The target is a DUF2187 domain-containing protein from Lactobacillaceae.

Target sequence: MSELIPQECDVVILKTGERVGLMDQLDETHFLPDYGVETPEQEEKTMAMMPISIDDIEKVVYRPKGTLK

Starting nanobody, numbered sequentially along the chain: QVQLQESGGGLVQAGGSLRLSCAASGRTSSLKAMGWFRQAPGKEREFVAAVIFSTGRTYYADSVKGRFTISRDNAKNTVFLQMNSLKPEDTAVYYCAGRGVEYYGGSWSVVDYWGKGTQVTVSS

Here is the predicted structure of the unmutated complex.
């Protein structure tokens, strides 16, 4: 199975259905999410800097550099 | 254990410009964002601008969009606020703020840091 393991800078879909970017990788399994800038709510959620777990991620949908890690 | 030091405040005529600086020191590796808030006498502290370190993305309050620009010198852990087309309504104490994410008690937590503030006075 060639599933991408989430890493910093990936765009992912959360199990909630939200599409987020992974801004920072805090440790092996935790990231800071970027919810986007189209609405004030998205900006507030991003600036809250609330970590998410790899277990909250459904799948990787875009990797800006390279193919697989 | 992060210290924030503001500089660059002062008195300026309406229509003028000022540039604020904020230098971060101490255990800055936990900092993920820095920004500016301001507080005018008798009013609530309000958000002005912020930059996220990992993405470089910037955010602005509606009242300052197009007039203020936040930027960062990565080499010096310093952020700047370029304030153009200043209005008397911009008169306030401007506070540098930093947001860190730190591992404590078995989990990651958000910690906020504040400078002591610098006065900006815009005369008509």
């Amino acid at each position: 199975m060639s599933e991408l393991i989430p890493q910093e800078c990936d765009v992912v879909i959360l199990k909630t259905g939200e599409r987020v970017g992974l801004m920072d990788q805090l440790d092996e399994t935790h990231f800071l999410p970027d919810y986007g800038v189209e609405t004030p709510e998205q900006e507030e959620k991003t600036m809250a800097m609330m970590p998410i777990s790899i277990d909250d991620i459904e799948k990787v949908v875009y990797r800006p550099k390279g193919t697989l890690k | 254990q992060v210290q924030l030091q503001e500089s660059g405040g002062g008195l300026v005529q309406a229509g003028g410009s000022l540039r604020l600086s904020c230098a971060a020191s101490g255990r800055t590796s936990s900092l993920k964002a820095m920004g500016w808030f301001r507080q005018a006498p008798g009013k609530e502290r309000e958000f002005v601008a912020a930059v996220i370190f990992s993405t470089g993305r910037t955010y602005y309050a509606d009242s300052v969009k197009g007039r203020f620009t936040i930027s960062r010198d990565n080499a010096k852990n310093t952020v700047f606020l370029q304030m153009n087309s200043l209005k008397p309504e911009d008169t306030a104490v401007y506070y540098c703020a930093g947001r860190g994410v730190e591992y404590y008690g078995g989990s990651w937590s958000v910690v906020d840091y504040w400078g002591k503030g610098t006065q900006v006075t815009v005369s008509s």

All structures and binding outcomes here are computed predictions, with no affinity measurements behind them.

The first mutant carries Tyr59Pro in the binder's CDR2, and computed binding goes up. The tyrosine lies against target Val37, Glu43 and Met47; proline gives up Val37 but keeps the other two. Elsewhere, binder Phe47 takes over from Ala50 in touching target Met47, and binder Ile52 leaves target Met49. A compact ring may let this part of the nanobody settle better against the target helix that carries Glu43 and Met47. This mutant becomes the parent sequence, the design on which further replacements are made and against which they are judged.

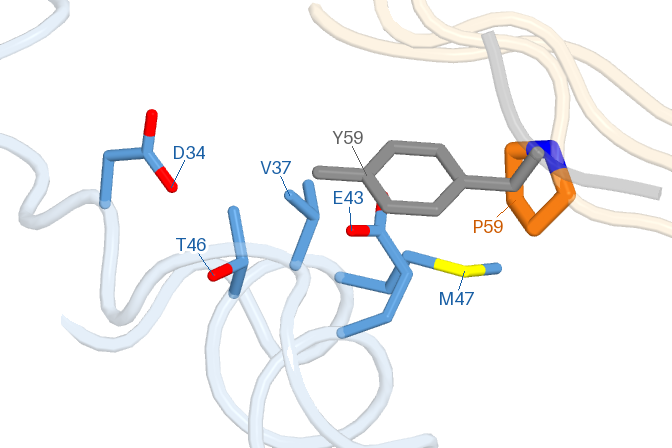
Tyr59Pro near target Val37, Glu43 and Met47, with the old side chain in gray, the new one in orange and target residues in blue. In every panel, a dashed line is a polar contact in that particular model; some don't hold up in repeat predictions, and the text doesn't count them.

With Ser109Glu in CDR3, the modelled interface improves. Neither serine nor glutamate makes lasting contact with the target, so the contacts do not explain the gain. An indirect effect on the loop's shape is possible. Glu109 joins Pro59 in the parent sequence.

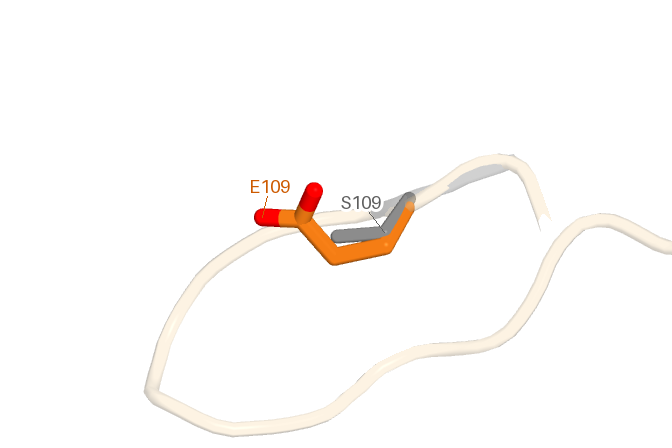
Ser109Glu, with no target residue near enough to be drawn.

Arg57Ser, in CDR2, is predicted to diminish binding. In the parent sequence, the arginine forms salt bridges with target Asp34 and Glu43 and rests against Val37. Serine is short and uncharged, and only grazes Val37. Binder Ile52 regains target Met49, but that apparently does not make up for leaving the two carboxylates without their positive partner. Arg57 stays.

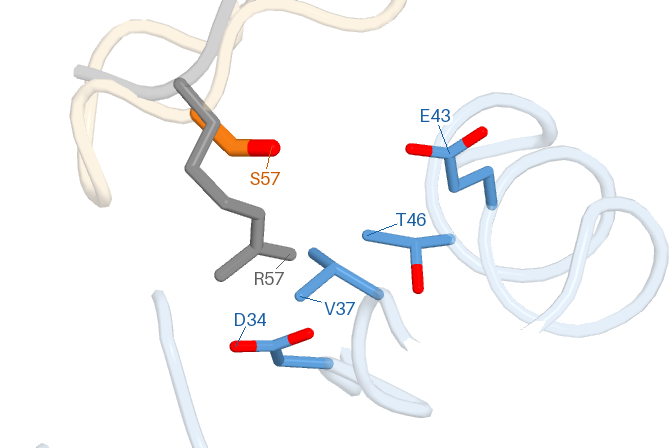
Arg57Ser beside target Asp34, Val37 and Glu43.

The CDR3 replacement Trp108Leu makes the nanobody much less likely to bind, by the model. Tryptophan spreads across target Leu26, Asp27, His30 and Pro51 and hydrogen-bonds to Asp27. Leucine still reaches Leu26, His30 and Pro51, but it is smaller and has no side-chain donor. Its neighbours adjust: binder Tyr103 picks up a hydrogen bond to Asp27, Val101 loses target Leu26, and Val110 moves from target Met49 to Met50. Hydrophobicity alone seems insufficient here, and the tryptophan is kept.

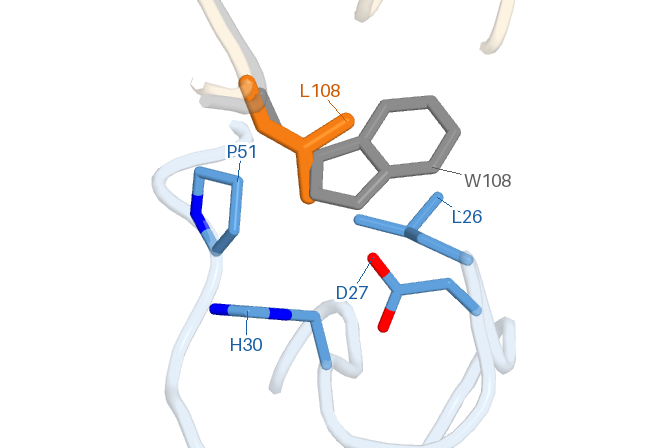
Trp108Leu among target Leu26, Asp27, His30 and Pro51.

When CDR2 takes Ile52His, computed binding goes down sharply. Isoleucine sits against target Met47, whereas histidine touches Met23, Met47 and Met49. That wider reach comes with losses nearby: binder Phe47 and Pro59 both leave Met47, and Arg57 loses its salt bridge with target Glu43. A polar ring probably fits poorly among the methionines and disturbs the surrounding side chains, so the parent sequence keeps Ile52.

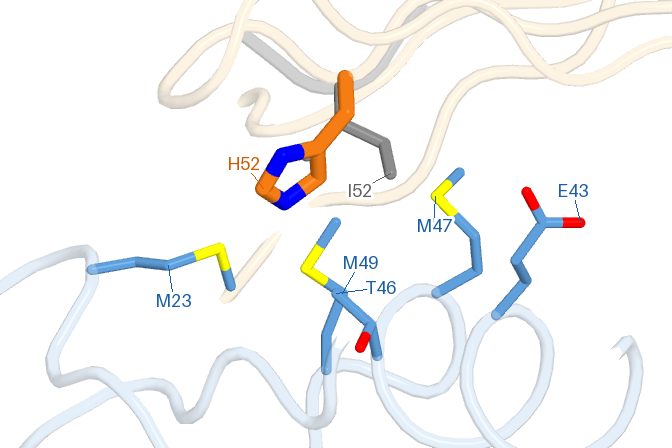
Ile52His with target Met23, Glu43, Met47 and Met49.

Arg57Lys is predicted to impair binding severely. Lysine preserves the positive charge, the salt bridge with target Asp34 and the contact with Val37, but not the bridge to Glu43. Binder Phe47 also loses target Met47, while Ile52 gains Met49. Arginine's broad guanidinium group can span separate carboxylates more easily than a single amino group, which may be why neither lysine nor serine substitutes for it. The contacts do not explain why lysine suffers the larger drop. Arg57 is retained.

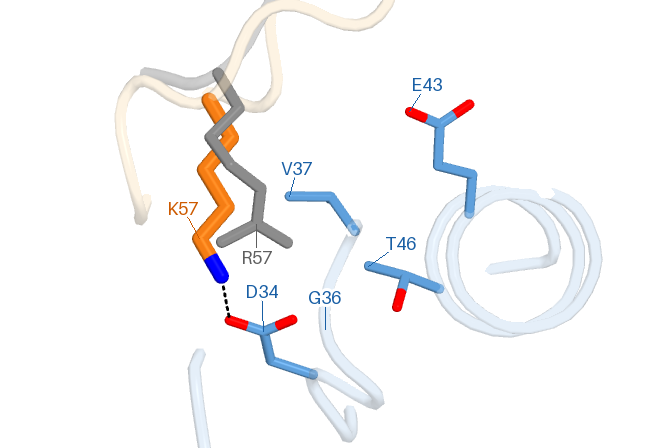
Arg57Lys near target Asp34, Val37 and Glu43.

The modelled interface deteriorates badly with Arg99Gly in CDR3. The arginine hydrogen-bonds to the backbone of target Met47 and lies along Met49. With glycine, the model cannot place the nanobody reliably, so there are no new contacts to interpret. Removing the side chain presumably takes away an anchor at the end of the target helix, and it may loosen CDR3 as well. The replacement is dropped.

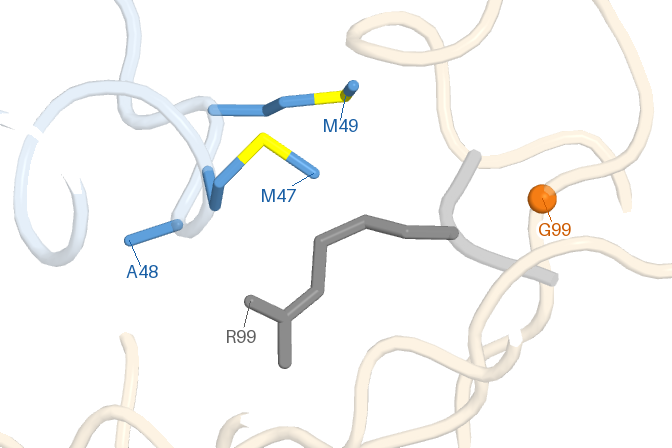
Arg99Gly beside target Met47, Ala48 and Met49.

Ser54Pro, in CDR2, is predicted to boost binding. Serine touches target Met23 and hydrogen-bonds to Asp24. Proline cannot donate that bond, but its ring rests against both residues. The hydrogen bond is evidently dispensable in the model, and a nonpolar ring that also stiffens the loop may suit this strand of the target better. The parent sequence now carries Pro54, Pro59 and Glu109.

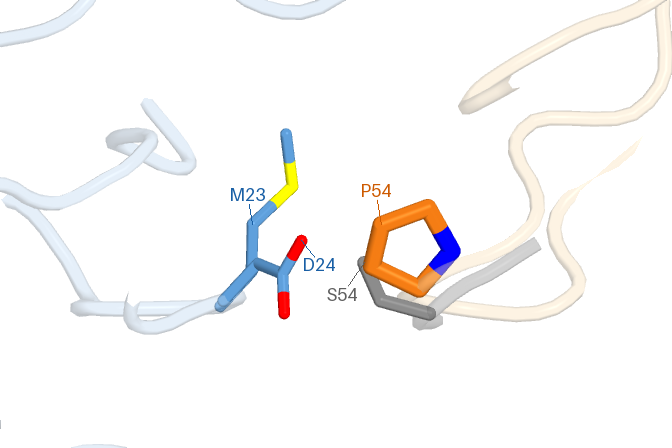
Ser54Pro against target Met23 and Asp24.

In CDR1, Lys32Tyr sends computed binding steeply down. The lysine does two jobs: its charged tip pairs with target Asp24, and its hydrocarbon stem lies against target Leu32 and Met49. The tyrosine mutant yields no trustworthy binding arrangement. The likely causes are the lost charge and a rigid ring in a space suited to a slender chain. Lys32 remains.

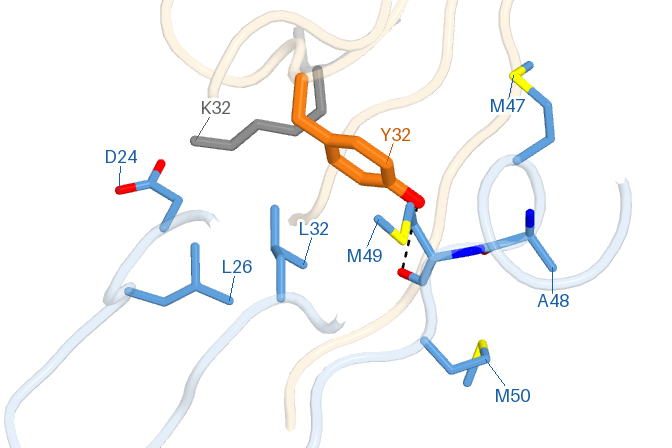
Lys32Tyr surrounded by target Asp24, Leu26, Leu32 and Met49.

Lys32Arg leaves predicted binding essentially unchanged. Arginine reproduces the salt bridge with target Asp24 and the contacts with target Leu32 and Met49, and also lies closely against Asp24. Together with the tyrosine result, this suggests that position 32 needs a positive charge on a long, flexible stem, which either basic residue provides. With no clear gain, the parent sequence keeps lysine.

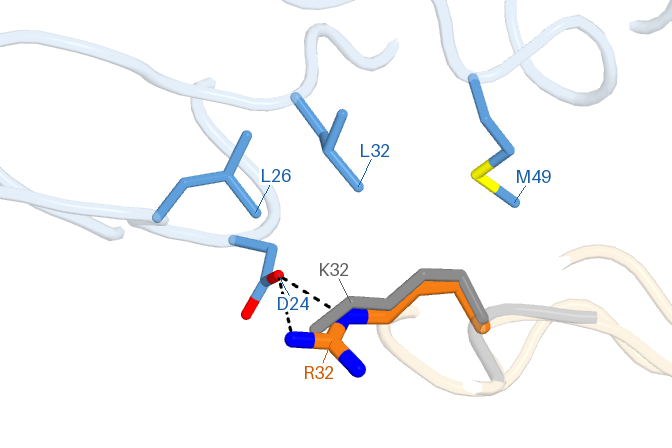
Lys32Arg with target Asp24, Leu32 and Met49.

Pro59Tyr restores the original residue in CDR2, and the mutant is less likely to bind, by the model. Both rings touch target Glu43 and Met47, so the difference shows in their neighbours. With tyrosine, binder Ile52 trades target Glu43 for Met23 and Met49, and Arg57 loses its salt bridge to Glu43. The comparison favors proline in both directions, perhaps because it leaves room for those neighbours to approach the helix. Pro59 stays.

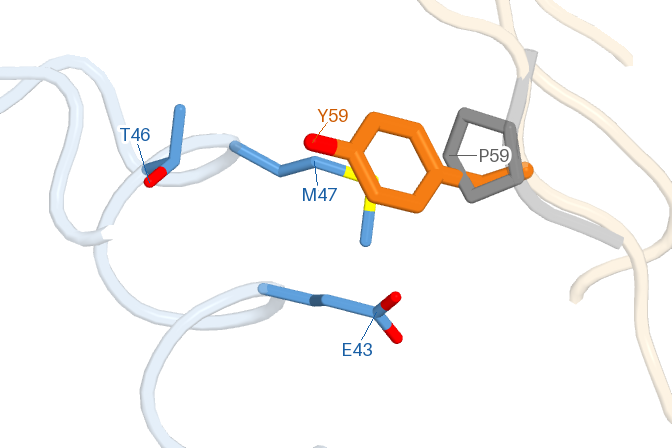
Pro59Tyr beside target Glu43, Thr46 and Met47.

With Tyr104Leu in CDR3, computed binding holds about level. Neither side chain engages the target consistently, which is in keeping with a position that tolerates this change. Belonging to a CDR does not by itself put a residue in the interface. The parent sequence is unaltered.

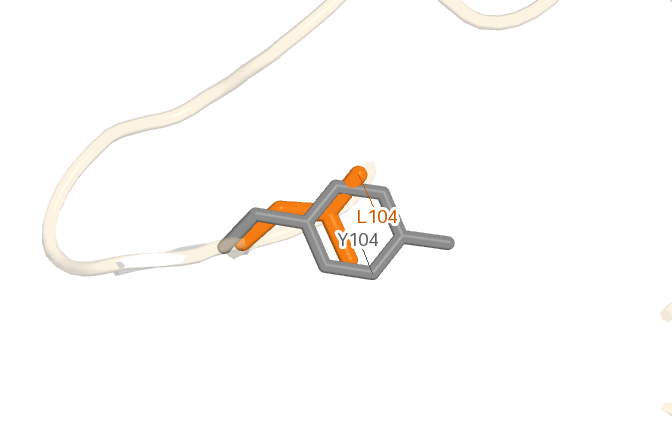
Tyr104Leu, with no target residue in drawing range.

Val110Leu, also in CDR3, is predicted to diminish binding greatly. Valine rests against target Met49, and with leucine the model no longer settles on a dependable complex. Both residues are hydrophobic, so shape is the more plausible cause: leucine is longer and branches farther from the backbone, and may not fit the space beside Met49. Val110 is kept.

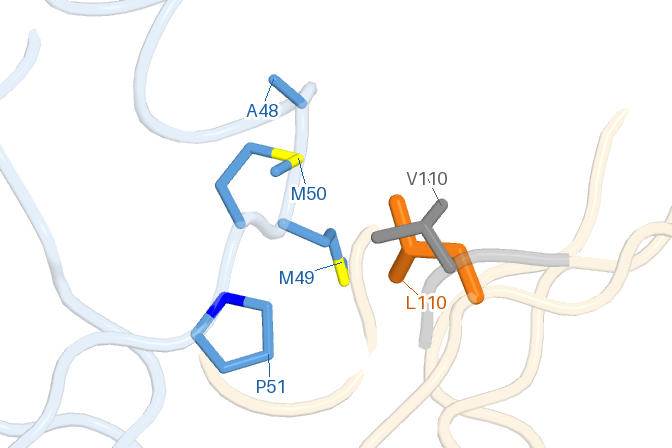
Val110Leu near target Ala48, Met49, Met50 and Pro51.

After Thr55Ser in CDR2, the modelled interface deteriorates markedly. Threonine lies against target Met23, while serine only brushes Met23 and Asp34. Binder Ile52, Arg57 and Pro59 all lose their hold on target Glu43, and Ile52 turns to Met23 and Met49. The two side chains differ by just a methyl group, which appears to support both the local packing and the seating of the whole loop. The threonine stays.

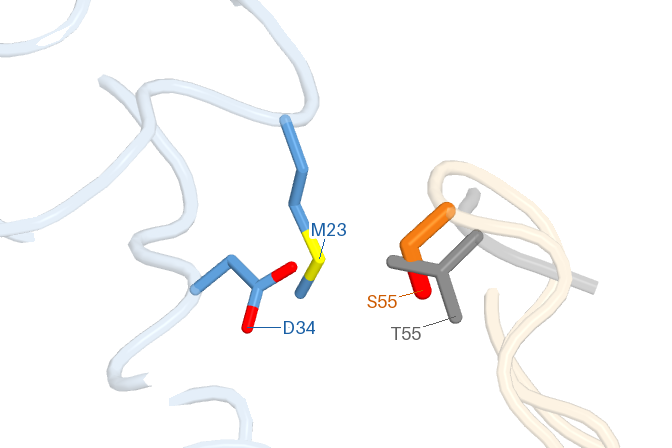
Thr55Ser beside target Met23 and Asp34.

Trp108Gly in CDR3 is predicted to impair binding heavily. The tryptophan's contacts with target Leu26, Asp27, His30 and Pro51 vanish, along with its hydrogen bond, and the nanobody moves to a different position in which glycine merely skims target Val37. Binder Lys32 loses target Leu32, Ile52 loses Glu43, and Pro54 loses Asp24. Read alongside the leucine mutant, this suggests that the large indole both covers its own patch and helps orient the binder. Trp108 is retained.

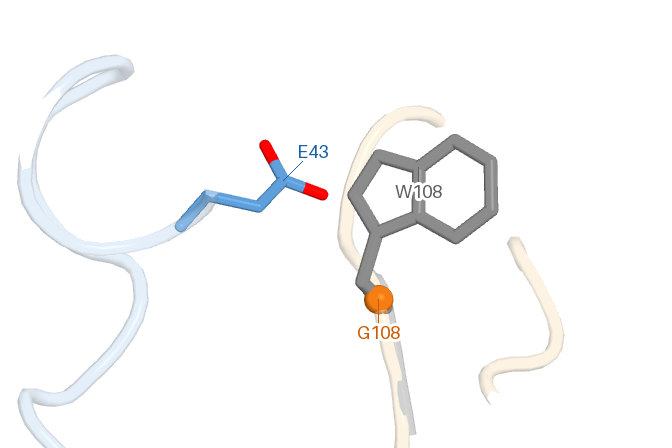
Trp108Gly, with the old binder superimposed on the new pose and target Glu43 drawn.

Thr55Gly brings a large fall in computed binding. The threonine's contact with target Met23 disappears, and glycine forms no persistent contact of its own. As with serine, binder Ile52 shifts from target Glu43 to Met23 and Met49, and the salt bridge between binder Arg57 and Glu43 breaks. Both smaller residues thus point to a need for threonine's branched bulk, and the parent sequence keeps it.

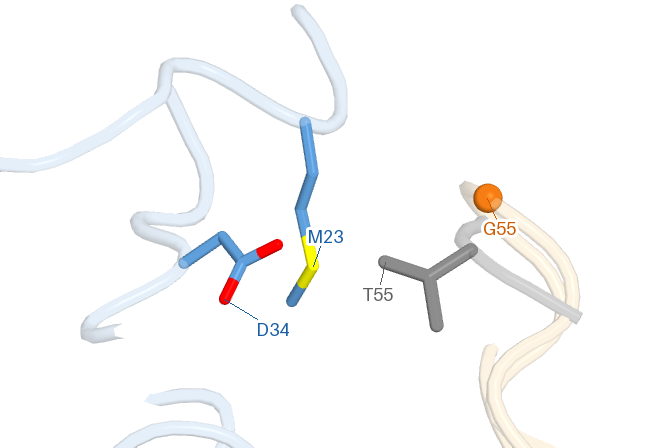
Thr55Gly near target Met23 and Asp34.

The CDR2 mutant Ile52Tyr is far less likely to bind, by the model. In this parent sequence, isoleucine touches target Glu43 and Met47. Tyrosine reaches Thr46, Met47 and Met49 and adds a hydrogen bond to the Met47 backbone. As with histidine, however, binder Arg57 loses its bridge to Glu43 and Pro59 loses Met47. Both aromatic residues seem to gain their own contacts at their neighbours' expense, and Ile52 stays.

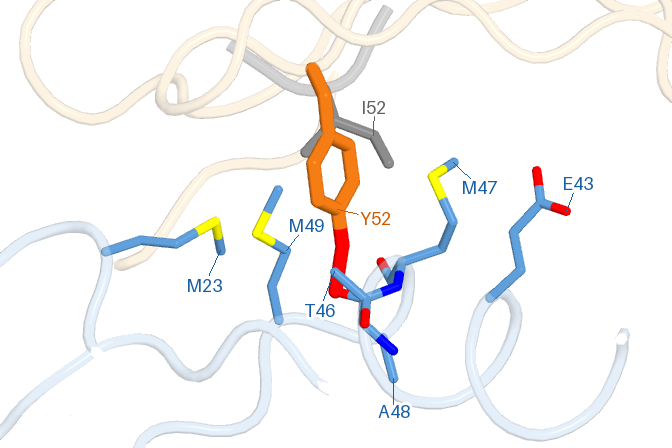
Ile52Tyr among target Glu43, Thr46, Met47 and Met49.

The best design combines Ser54Pro, Tyr59Pro and Ser109Glu. Its predicted binding is far better than that of the starting nanobody, and its interface is modelled with confidence.

Final sequence: QVQLQESGGGLVQAGGSLRLSCAASGRTSSLKAMGWFRQAPGKEREFVAAVIFPTGRTPYADSVKGRFTISRDNAKNTVFLQMNSLKPEDTAVYYCAGRGVEYYGGSWEVVDYWGKGTQVTVSS

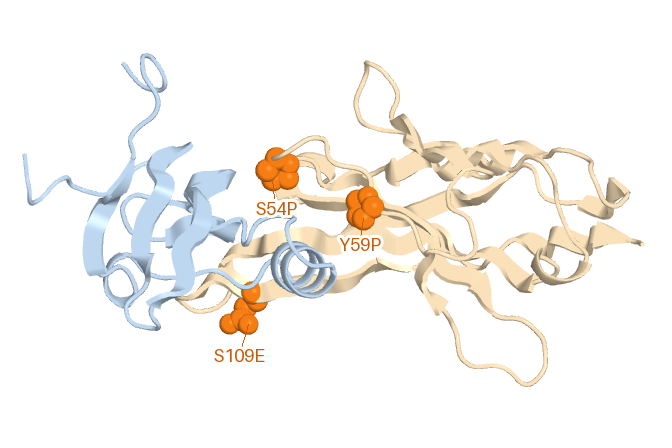
The whole final complex, with the target in pale blue, the binder in pale orange and the side chains that differ from the start as orange spheres.

Against this target, the predictions favor a binder that pairs with the acidic residues while fitting closely around the methionines. Binder position 32 needs lysine or arginine for target Asp24, and position 57 needs arginine to span Asp34 and Glu43. Binder Arg99 holds the backbone of target Met47 and touches Ala48 and Met49. At position 108, tryptophan covers target Leu26, Asp27, His30 and Pro51 and donates a hydrogen bond to Asp27.

Between these anchors, the model prefers compact side chains on the binder: Ile52 and Pro59 against target Glu43 and Met47, Pro54 and Thr55 against Met23, and Val110 against Met49. Binder Val101 touches target Leu26 and Leu32, although it is untested. Glutamate is favored over serine at position 109 without an evident contact.

The changes to avoid, by these predictions, are aromatic rings at 32, 52 or 59, smaller residues at 55, 99 or 108, lysine or serine at 57, and leucine at 110. A chemically conservative replacement is no guarantee of safety, and an added contact is worth judging by what happens to its neighbours, particularly the salt bridge from binder Arg57 to target Glu43.